Mutations in a minibinder against Klebsiella pneumoniae ypdB

The target was the response regulatory protein ypdB from Klebsiella pneumoniae.

Target sequence (possibly a single domain): MNIYYAEAHEKMTFVYTRRESFVMPMNITEFCSKLPTAHFFRCHRSYCVNLSKIREIEPWFNNTYVLRLRDLEFQVPVSRSKVKEFRQLMNL

Starting sequence of the 94-residue minibinder: QEEELRRIIRSLRRQIEEFRRQARELARENGLSPEEYRRLLRMLDEQRRRLERGDEDAVRRVFNFLKALIAYFPEGPANRERKDEFWRLFRRYQ

Folding the sequences together gives this model.
């Protein structure tokens, strides 16, 4: 299973792969902590993204970014509070 | 089915209009520059035009754009209920 990103909703975590989605009965903070930190980043209070799946880093509003992924259409936001950490991580 | 698709399109169009109606206030509250405000308006207009095609690809693209936009702007004029409804629509459409 190759995870692209995870999304928080109503105290559960929705996990997205290339073709499928799954529901994990835990909050996103707990779920994200179980993932390899070399590859996953909590980019938003509601999202955790697989850094190896990022296809393009697009400028958004207020010097933030949205992340375009391989194979998926959803644009994953990097929240204002996570931008500095994201830039350091990605050498931006 | 076709009726469900038309219902989704109407919902997305309504969301675009609401964002457009509130765009100036959202820009002010979130410190967008005049250029960023105009960009927001252009992006919203693009989504409205895309929906005129009426196909599933257009719906999917508009849906994903609005989902990202809603996630970026905190609970401004849009309330939590709108976010929950949008999420339920996303799950159903997928």
């Amino acid at each position: 299973m190759n995870i692209y990103y995870a999304e928080a909703h109503e105290k559960m975590t929705f996990v997205y792969t290339r073709r499928e989605s799954f529901v994990m009965p835990m909050n996103i903070t707990e779920f994200c902590s179980k993932l390899p930190t070399a590859h996953f980043f909590r980019c938003h209070r509601s999202y955790c993204v697989n850094l190896s799946k990022i296809r393009e880093i697009e400028p958004w509003f207020n010097n933030t970014y949205v992340l375009r992924l391989r194979d998926l259409e959803f644009q994953v936001p990097v929240s204002r509070s996570k931008v500095k950490e994201f830039r350091q991580l990605m050498n931006l | 089915q076709e009726e469900e698709l038309r219902r989704i399109i109407r919902s997305l169009r309504r969301q675009i209009e609401e964002f457009r109606r509130q765009a100036r206030e959202l820009a002010r509250e979130n410190g967008l520059s005049p250029e960023e405000y105009r960009r927001l308006l252009r992006m919203l207009d693009e989504q409205r035009r895309r929906l005129e095609r009426g196909d599933e690809d257009a719906v999917r693209r508009v849906f994903n754009f609005l989902k990202a936009l809603i996630a970026y702007f905190p609970e401004g004029p849009a309330n939590r209920e709108r976010k929950d409804e949008f999420w339920r629509l996303f799950r159903r459409y997928q």

All structures and effects on binding were predicted by computation, and none was measured.

The first design carried P74E, and the predicted call was far worse than the starting sequence. P74, in a binder loop, had only grazed target R80, yet with glutamate there the binder could not be placed reliably. So light a contact did not explain the drop, though the loop may have relied on the rigidity of proline.

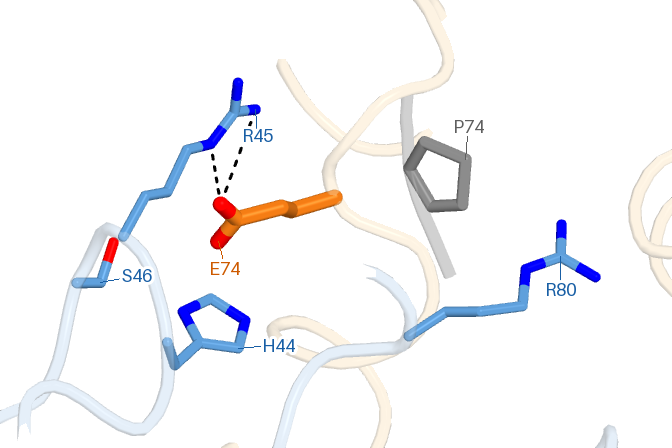
Binder mutation P74E near target H44, R45, S46 and R80, with the old side chain in gray, the new one in orange and target residues in blue. In every panel, a dashed line is a polar contact in that particular model; the text goes by what most predictions agree on, which may be fewer bonds.

For the M43Q+R61I variant, the computed verdict was a severely impaired binder. M43 in helix 2 had rested against target W60, whereas the more polar glutamine only brushed W60 and F61. In helix 3, R61I gave up a faint contact with target E73. Binder R39 also lost its hydrogen bond to the target P59 backbone, and binder Y72 its packing on target R80. Either mutation could have been responsible.

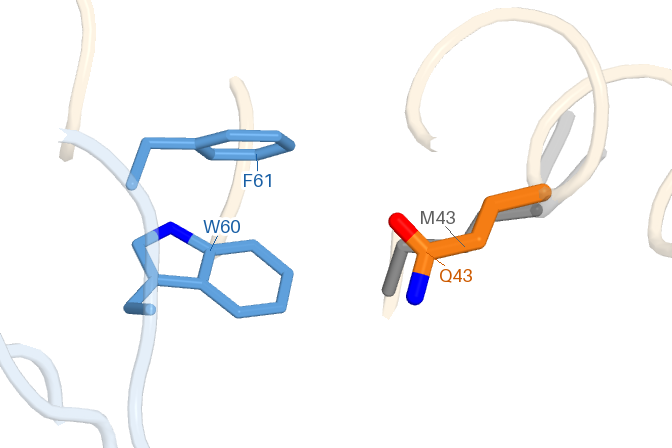
Binder mutation M43Q beside target W60 and F61.

With L40Y in place, predicted binding fell sharply. L40 in helix 2 had lain against target F61, and the variant had no dependable binding mode. The larger, hydroxyl-bearing ring probably did not fit the space that leucine filled.

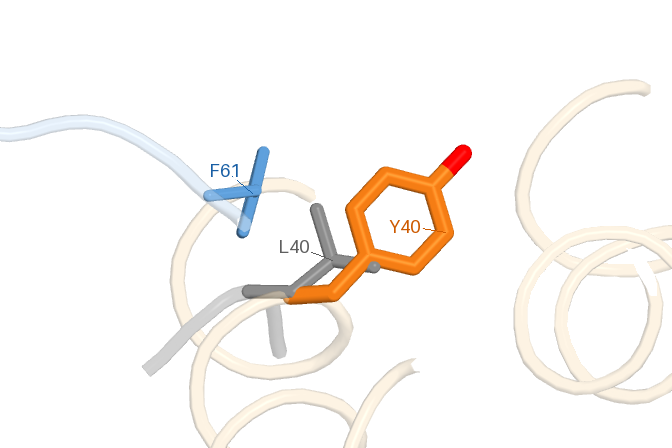
Binder mutation L40Y beside target F61.

N30Y+W87D drew a predicted call of worse. In helix 1, Y30 made backbone hydrogen bonds to target N62 and R80 but lacked the packing of N30 on R80. In helix 4, W87 had covered target H9 and F14, while the small, charged aspartate scarcely reached H9. Lost packing at either site may have mattered.

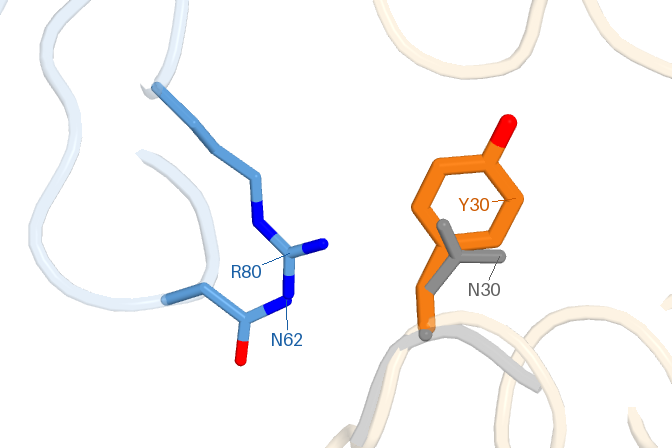
Binder mutation N30Y with target N62 and R80.

The L69E+Y72F variant was modelled as a greatly impaired binder and found no well-defined position on the target. In helix 3, L69 had sat at the edge of target W60 and F61. Binder Y72 had contacted target W60, F61, T64 and R80, with hydrogen bonds to N62, R80 and the F61 backbone. A charge beside the aromatic rings and the missing hydroxyl were both plausible causes.

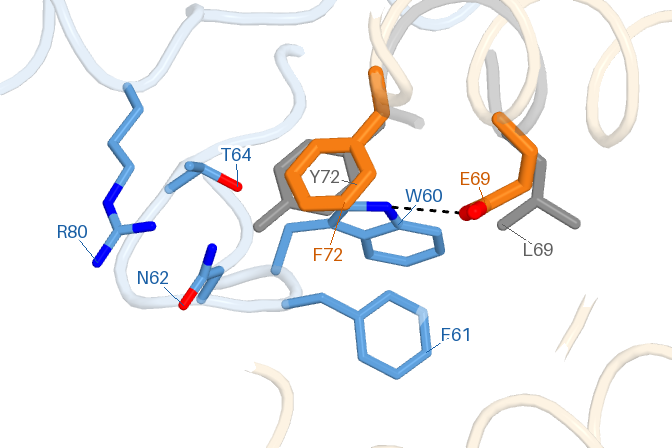
Binder mutations L69E+Y72F among target W60, F61, N62, T64 and R80.

With L40I, expected binding dropped steeply. Leucine had packed against target F61, but its isomer gave no trustworthy complex. Together with L40Y, this suggested that the site depended on the shape of leucine. Isoleucine branches closer to the backbone and is also less suited to a helix.

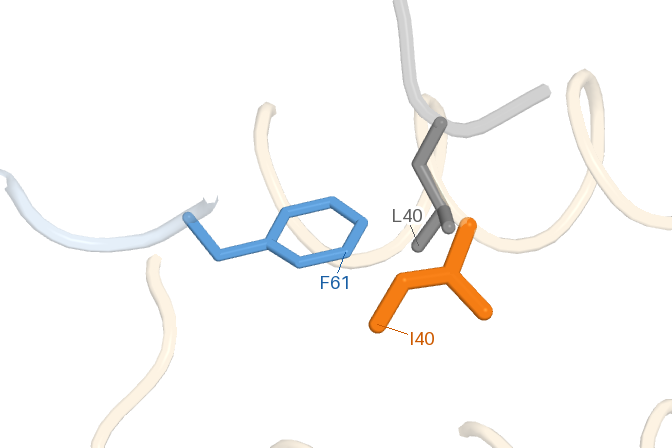
Binder mutation L40I next to target F61.

For N64F, the computed call was better. This helix 3 position lay against target E73 and F74 both before and after, so the gain probably came from offering F74 a broad nonpolar ring in place of a small amide. It came even though binder D57 now sat near the similarly charged target E73, and binder R91 let go of target F14 and S21. The N64F design became the parent sequence.

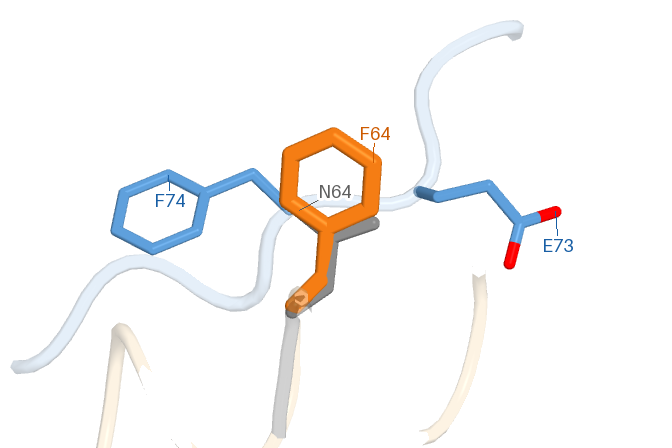
Binder mutation N64F with target E73 and F74.

Next came L32A+A68R, for which the predicted verdict was a much poorer binder than the new parent sequence. Shortening binder loop residue L32 removed its contact with target F61. A68 in helix 3 had touched target Q75, but arginine met target F14 instead, and the binder docked differently. The lost loop contact, the long charged side chain or both may have displaced it.

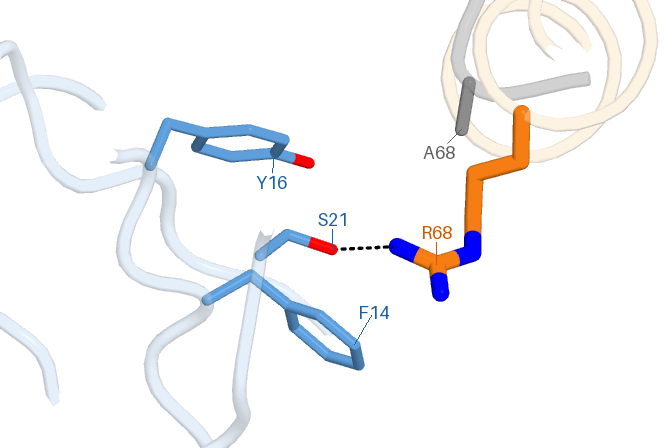
Binder mutation A68R with target F14, Y16 and S21, the old binder superimposed on the new pose.

With Y72Q+W87N in place, modelled binding fell. Binder Q72 still touched target W60, reached P77 and hydrogen-bonded to T64 and the V78 backbone, but it gave up F61, N62 and R80. Binder N87 made no lasting contact where tryptophan had engaged target E7, H9 and F14. Binder N30 and E36 also lost their hydrogen bonds to target N62, and the new polar contacts apparently did not compensate.

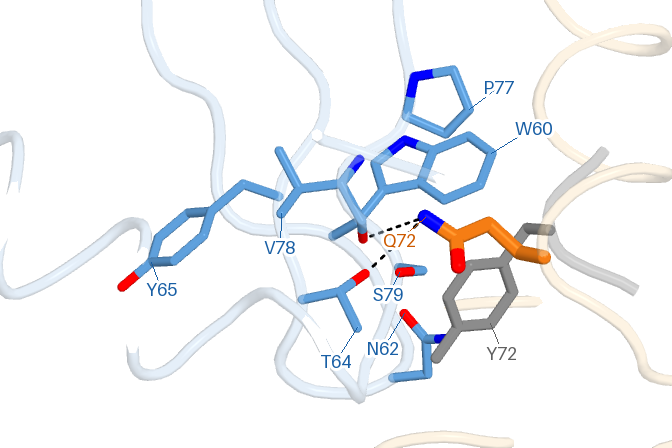
Binder mutation Y72Q among target residues including W60, N62, T64, P77 and V78.

A68L+Y72H received a predicted call of better. Where binder A68 had reached only target Q75, leucine spanned W60, V66, Q75 and P77, a largely nonpolar patch. Binder H72 left target T64 and R80 but kept a ring against W60 and F61 and a hydrogen bond to N62. Binder R39 and M43 also gained contact with target F61. Fuller packing was a likely reason, although neither mutation was tested alone. Both joined N64F in the parent sequence.

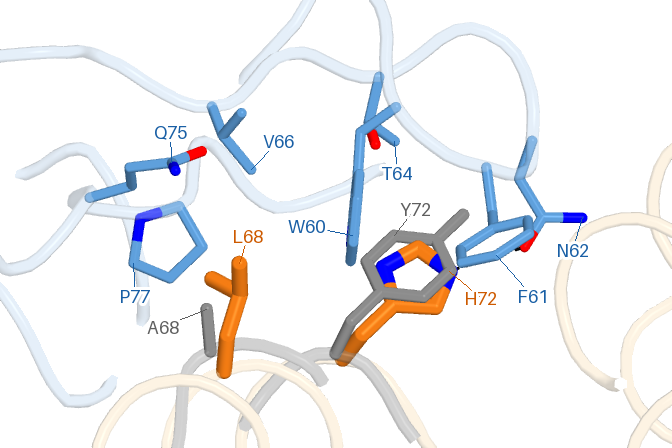
Binder mutations A68L+Y72H with target W60, F61, N62, T64, V66, Q75 and P77.

Once L68I was introduced, predicted binding fell a long way. Isoleucine kept target W60 and Q75 and picked up F74, but no longer reached V66 or P77. This suggested that filling the space beside those two residues mattered more than hydrophobicity alone.

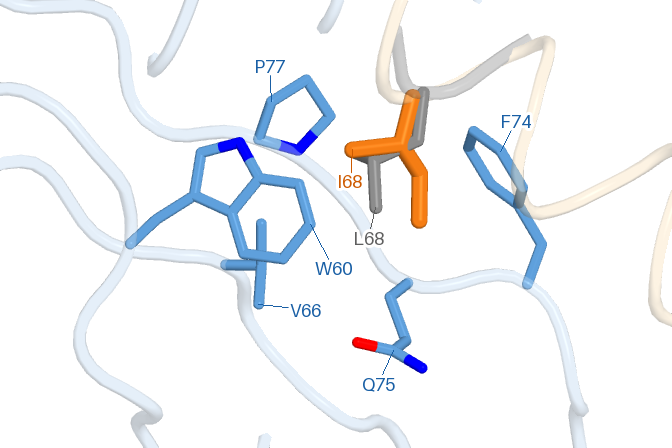
Binder mutation L68I among target W60, V66, F74, Q75 and P77.

The computed verdict on the L69M variant was an impaired binder. Leucine had lightly touched target W60 and F61, while methionine held no consistent contact, though binder W87 and R91 gained packing on target F14. These shifts did not readily explain the result; leucine may have helped support the binder's own fold.

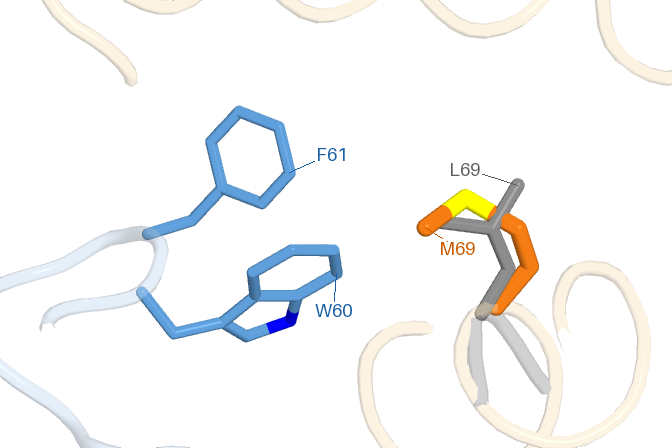
Binder mutation L69M near target W60 and F61.

For L40Q+K67M, the predicted call was far worse, and no reliable complex emerged. L40Q put a polar amide where leucine had met target F61. K67 in helix 3 had lain along target E7 and F74 and formed a salt bridge with E7, which methionine cannot make. Given the earlier results at position 40, L40Q alone might have sufficed, so the cost of K67M remained unknown.

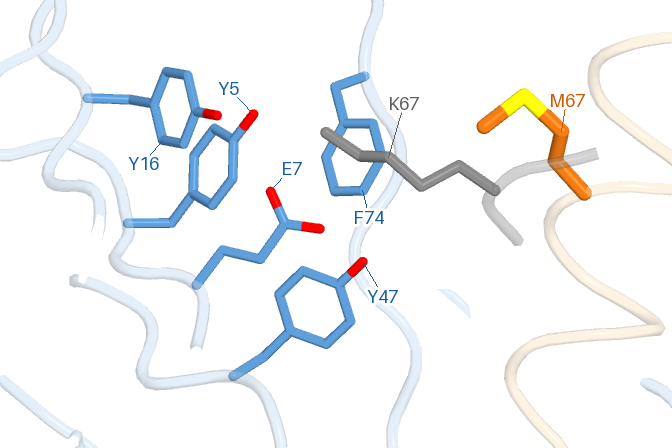
Binder mutation K67M with target Y5, E7, Y16, Y47 and F74.

The L32F variant was modelled as an improved binder. Leucine in this loop had touched only target F61, whereas phenylalanine reached both F61 and N62, probably covering that edge of the target more fully. Elsewhere, binder E75 came to rest against target R45. L32F was carried into the parent sequence.

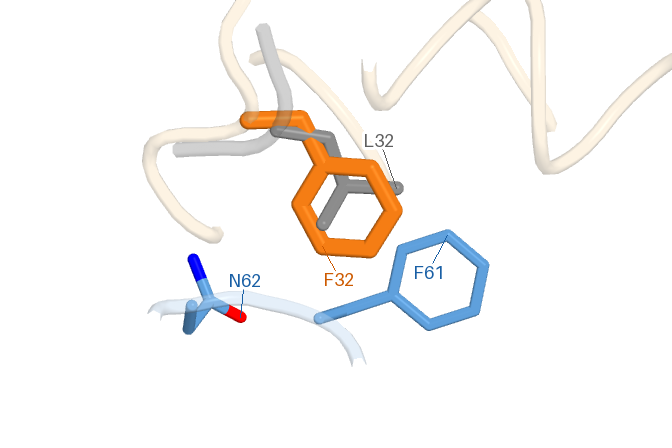
Binder mutation L32F beside target F61 and N62.

With E36D+R39W in helix 2, expected binding fell heavily, and the binder's placement became uncertain. E36 had leaned on target F61 and hydrogen-bonded to the N62 backbone, while binder R39 had lain across target W60 and F61. Aspartate may have been too short to keep that bond, or tryptophan too bulky alongside it.

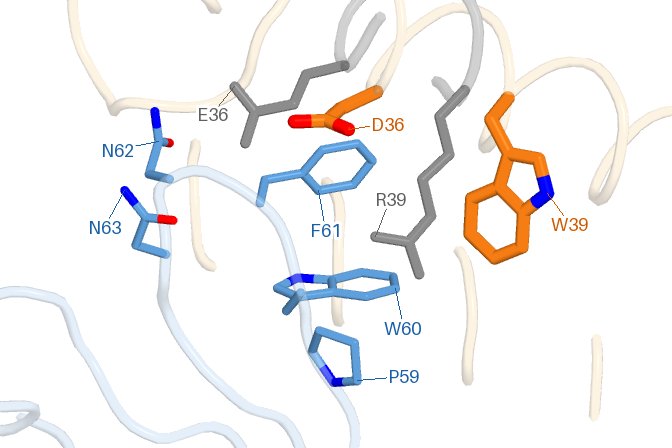
Binder mutations E36D+R39W near target P59, W60, F61, N62 and N63, the variant superimposed on the earlier design's pose.

For R39W+P74E, the computed call was worse. Binder W39 kept contact with target W60 and F61. Binder E74 formed a salt bridge with target R45, which proline had only skimmed, and a hydrogen bond to S46. However, binder R61 lost its salt bridge to target E73, and binder K67 its packing on target F74, perhaps offsetting those gains. That a complex formed with W39 hinted at E36D as the larger problem in the previous design, without isolating it.

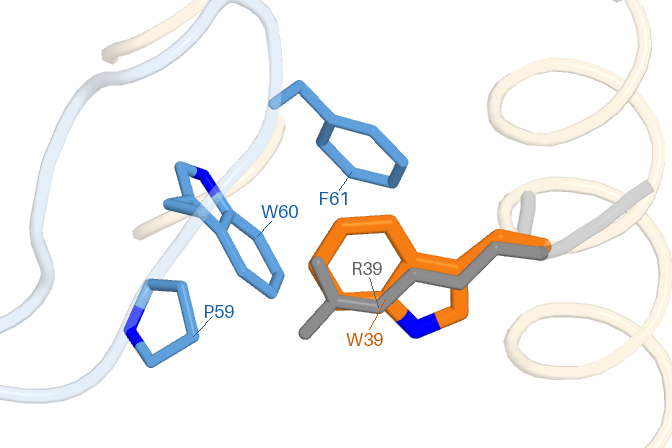
Binder mutation R39W beside target P59, W60 and F61.

The best design overall was L32F+N64F+A68L+Y72H. It was predicted to bind far better than the starting sequence, and its interface was modelled with confidence.

Final sequence: QEEELRRIIRSLRRQIEEFRRQARELARENGFSPEEYRRLLRMLDEQRRRLERGDEDAVRRVFFFLKLLIAHFPEGPANRERKDEFWRLFRRYQ

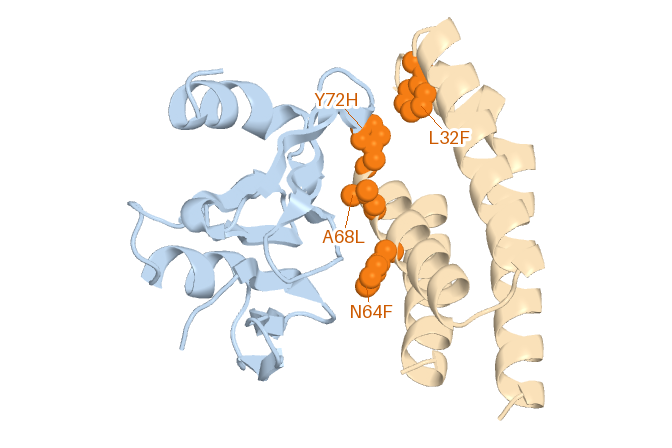
The whole final complex, with the target in pale blue, the binder in pale orange and the side chains changed from the start as orange spheres.

Taken together, the predictions favored a binder that surrounded target W60 and F61 with closely fitting, mostly nonpolar side chains. On the binder, this meant phenylalanine at 32, leucine at 40, methionine at 43 and a leucine at 68 reaching target V66 and P77. They also favored a ring at 72 able to hydrogen-bond to target N62, and an aromatic side chain at 64 against target F74. Around this core, the best design had hydrogen bonds from N30 and E36 to target N62 and packed W87 against target E7 and H9. Its salt bridges joined K67 to target E7, R60 and R61 to target E73, E75 to target R45 and R91 to target E10, though none was tested in isolation.

The predictions disfavored isoleucine at binder positions 40 and 68, tyrosine at 40, methionine at 69 and glutamate in place of P74. Designs that put polar or charged side chains at 40, 43, 68, 69 or 87, or shortened 32 or 36, also fared worse, although that evidence came from paired mutations. Near the target's two central aromatic residues, shape appeared to matter as much as chemical class, and even conservative swaps could be costly.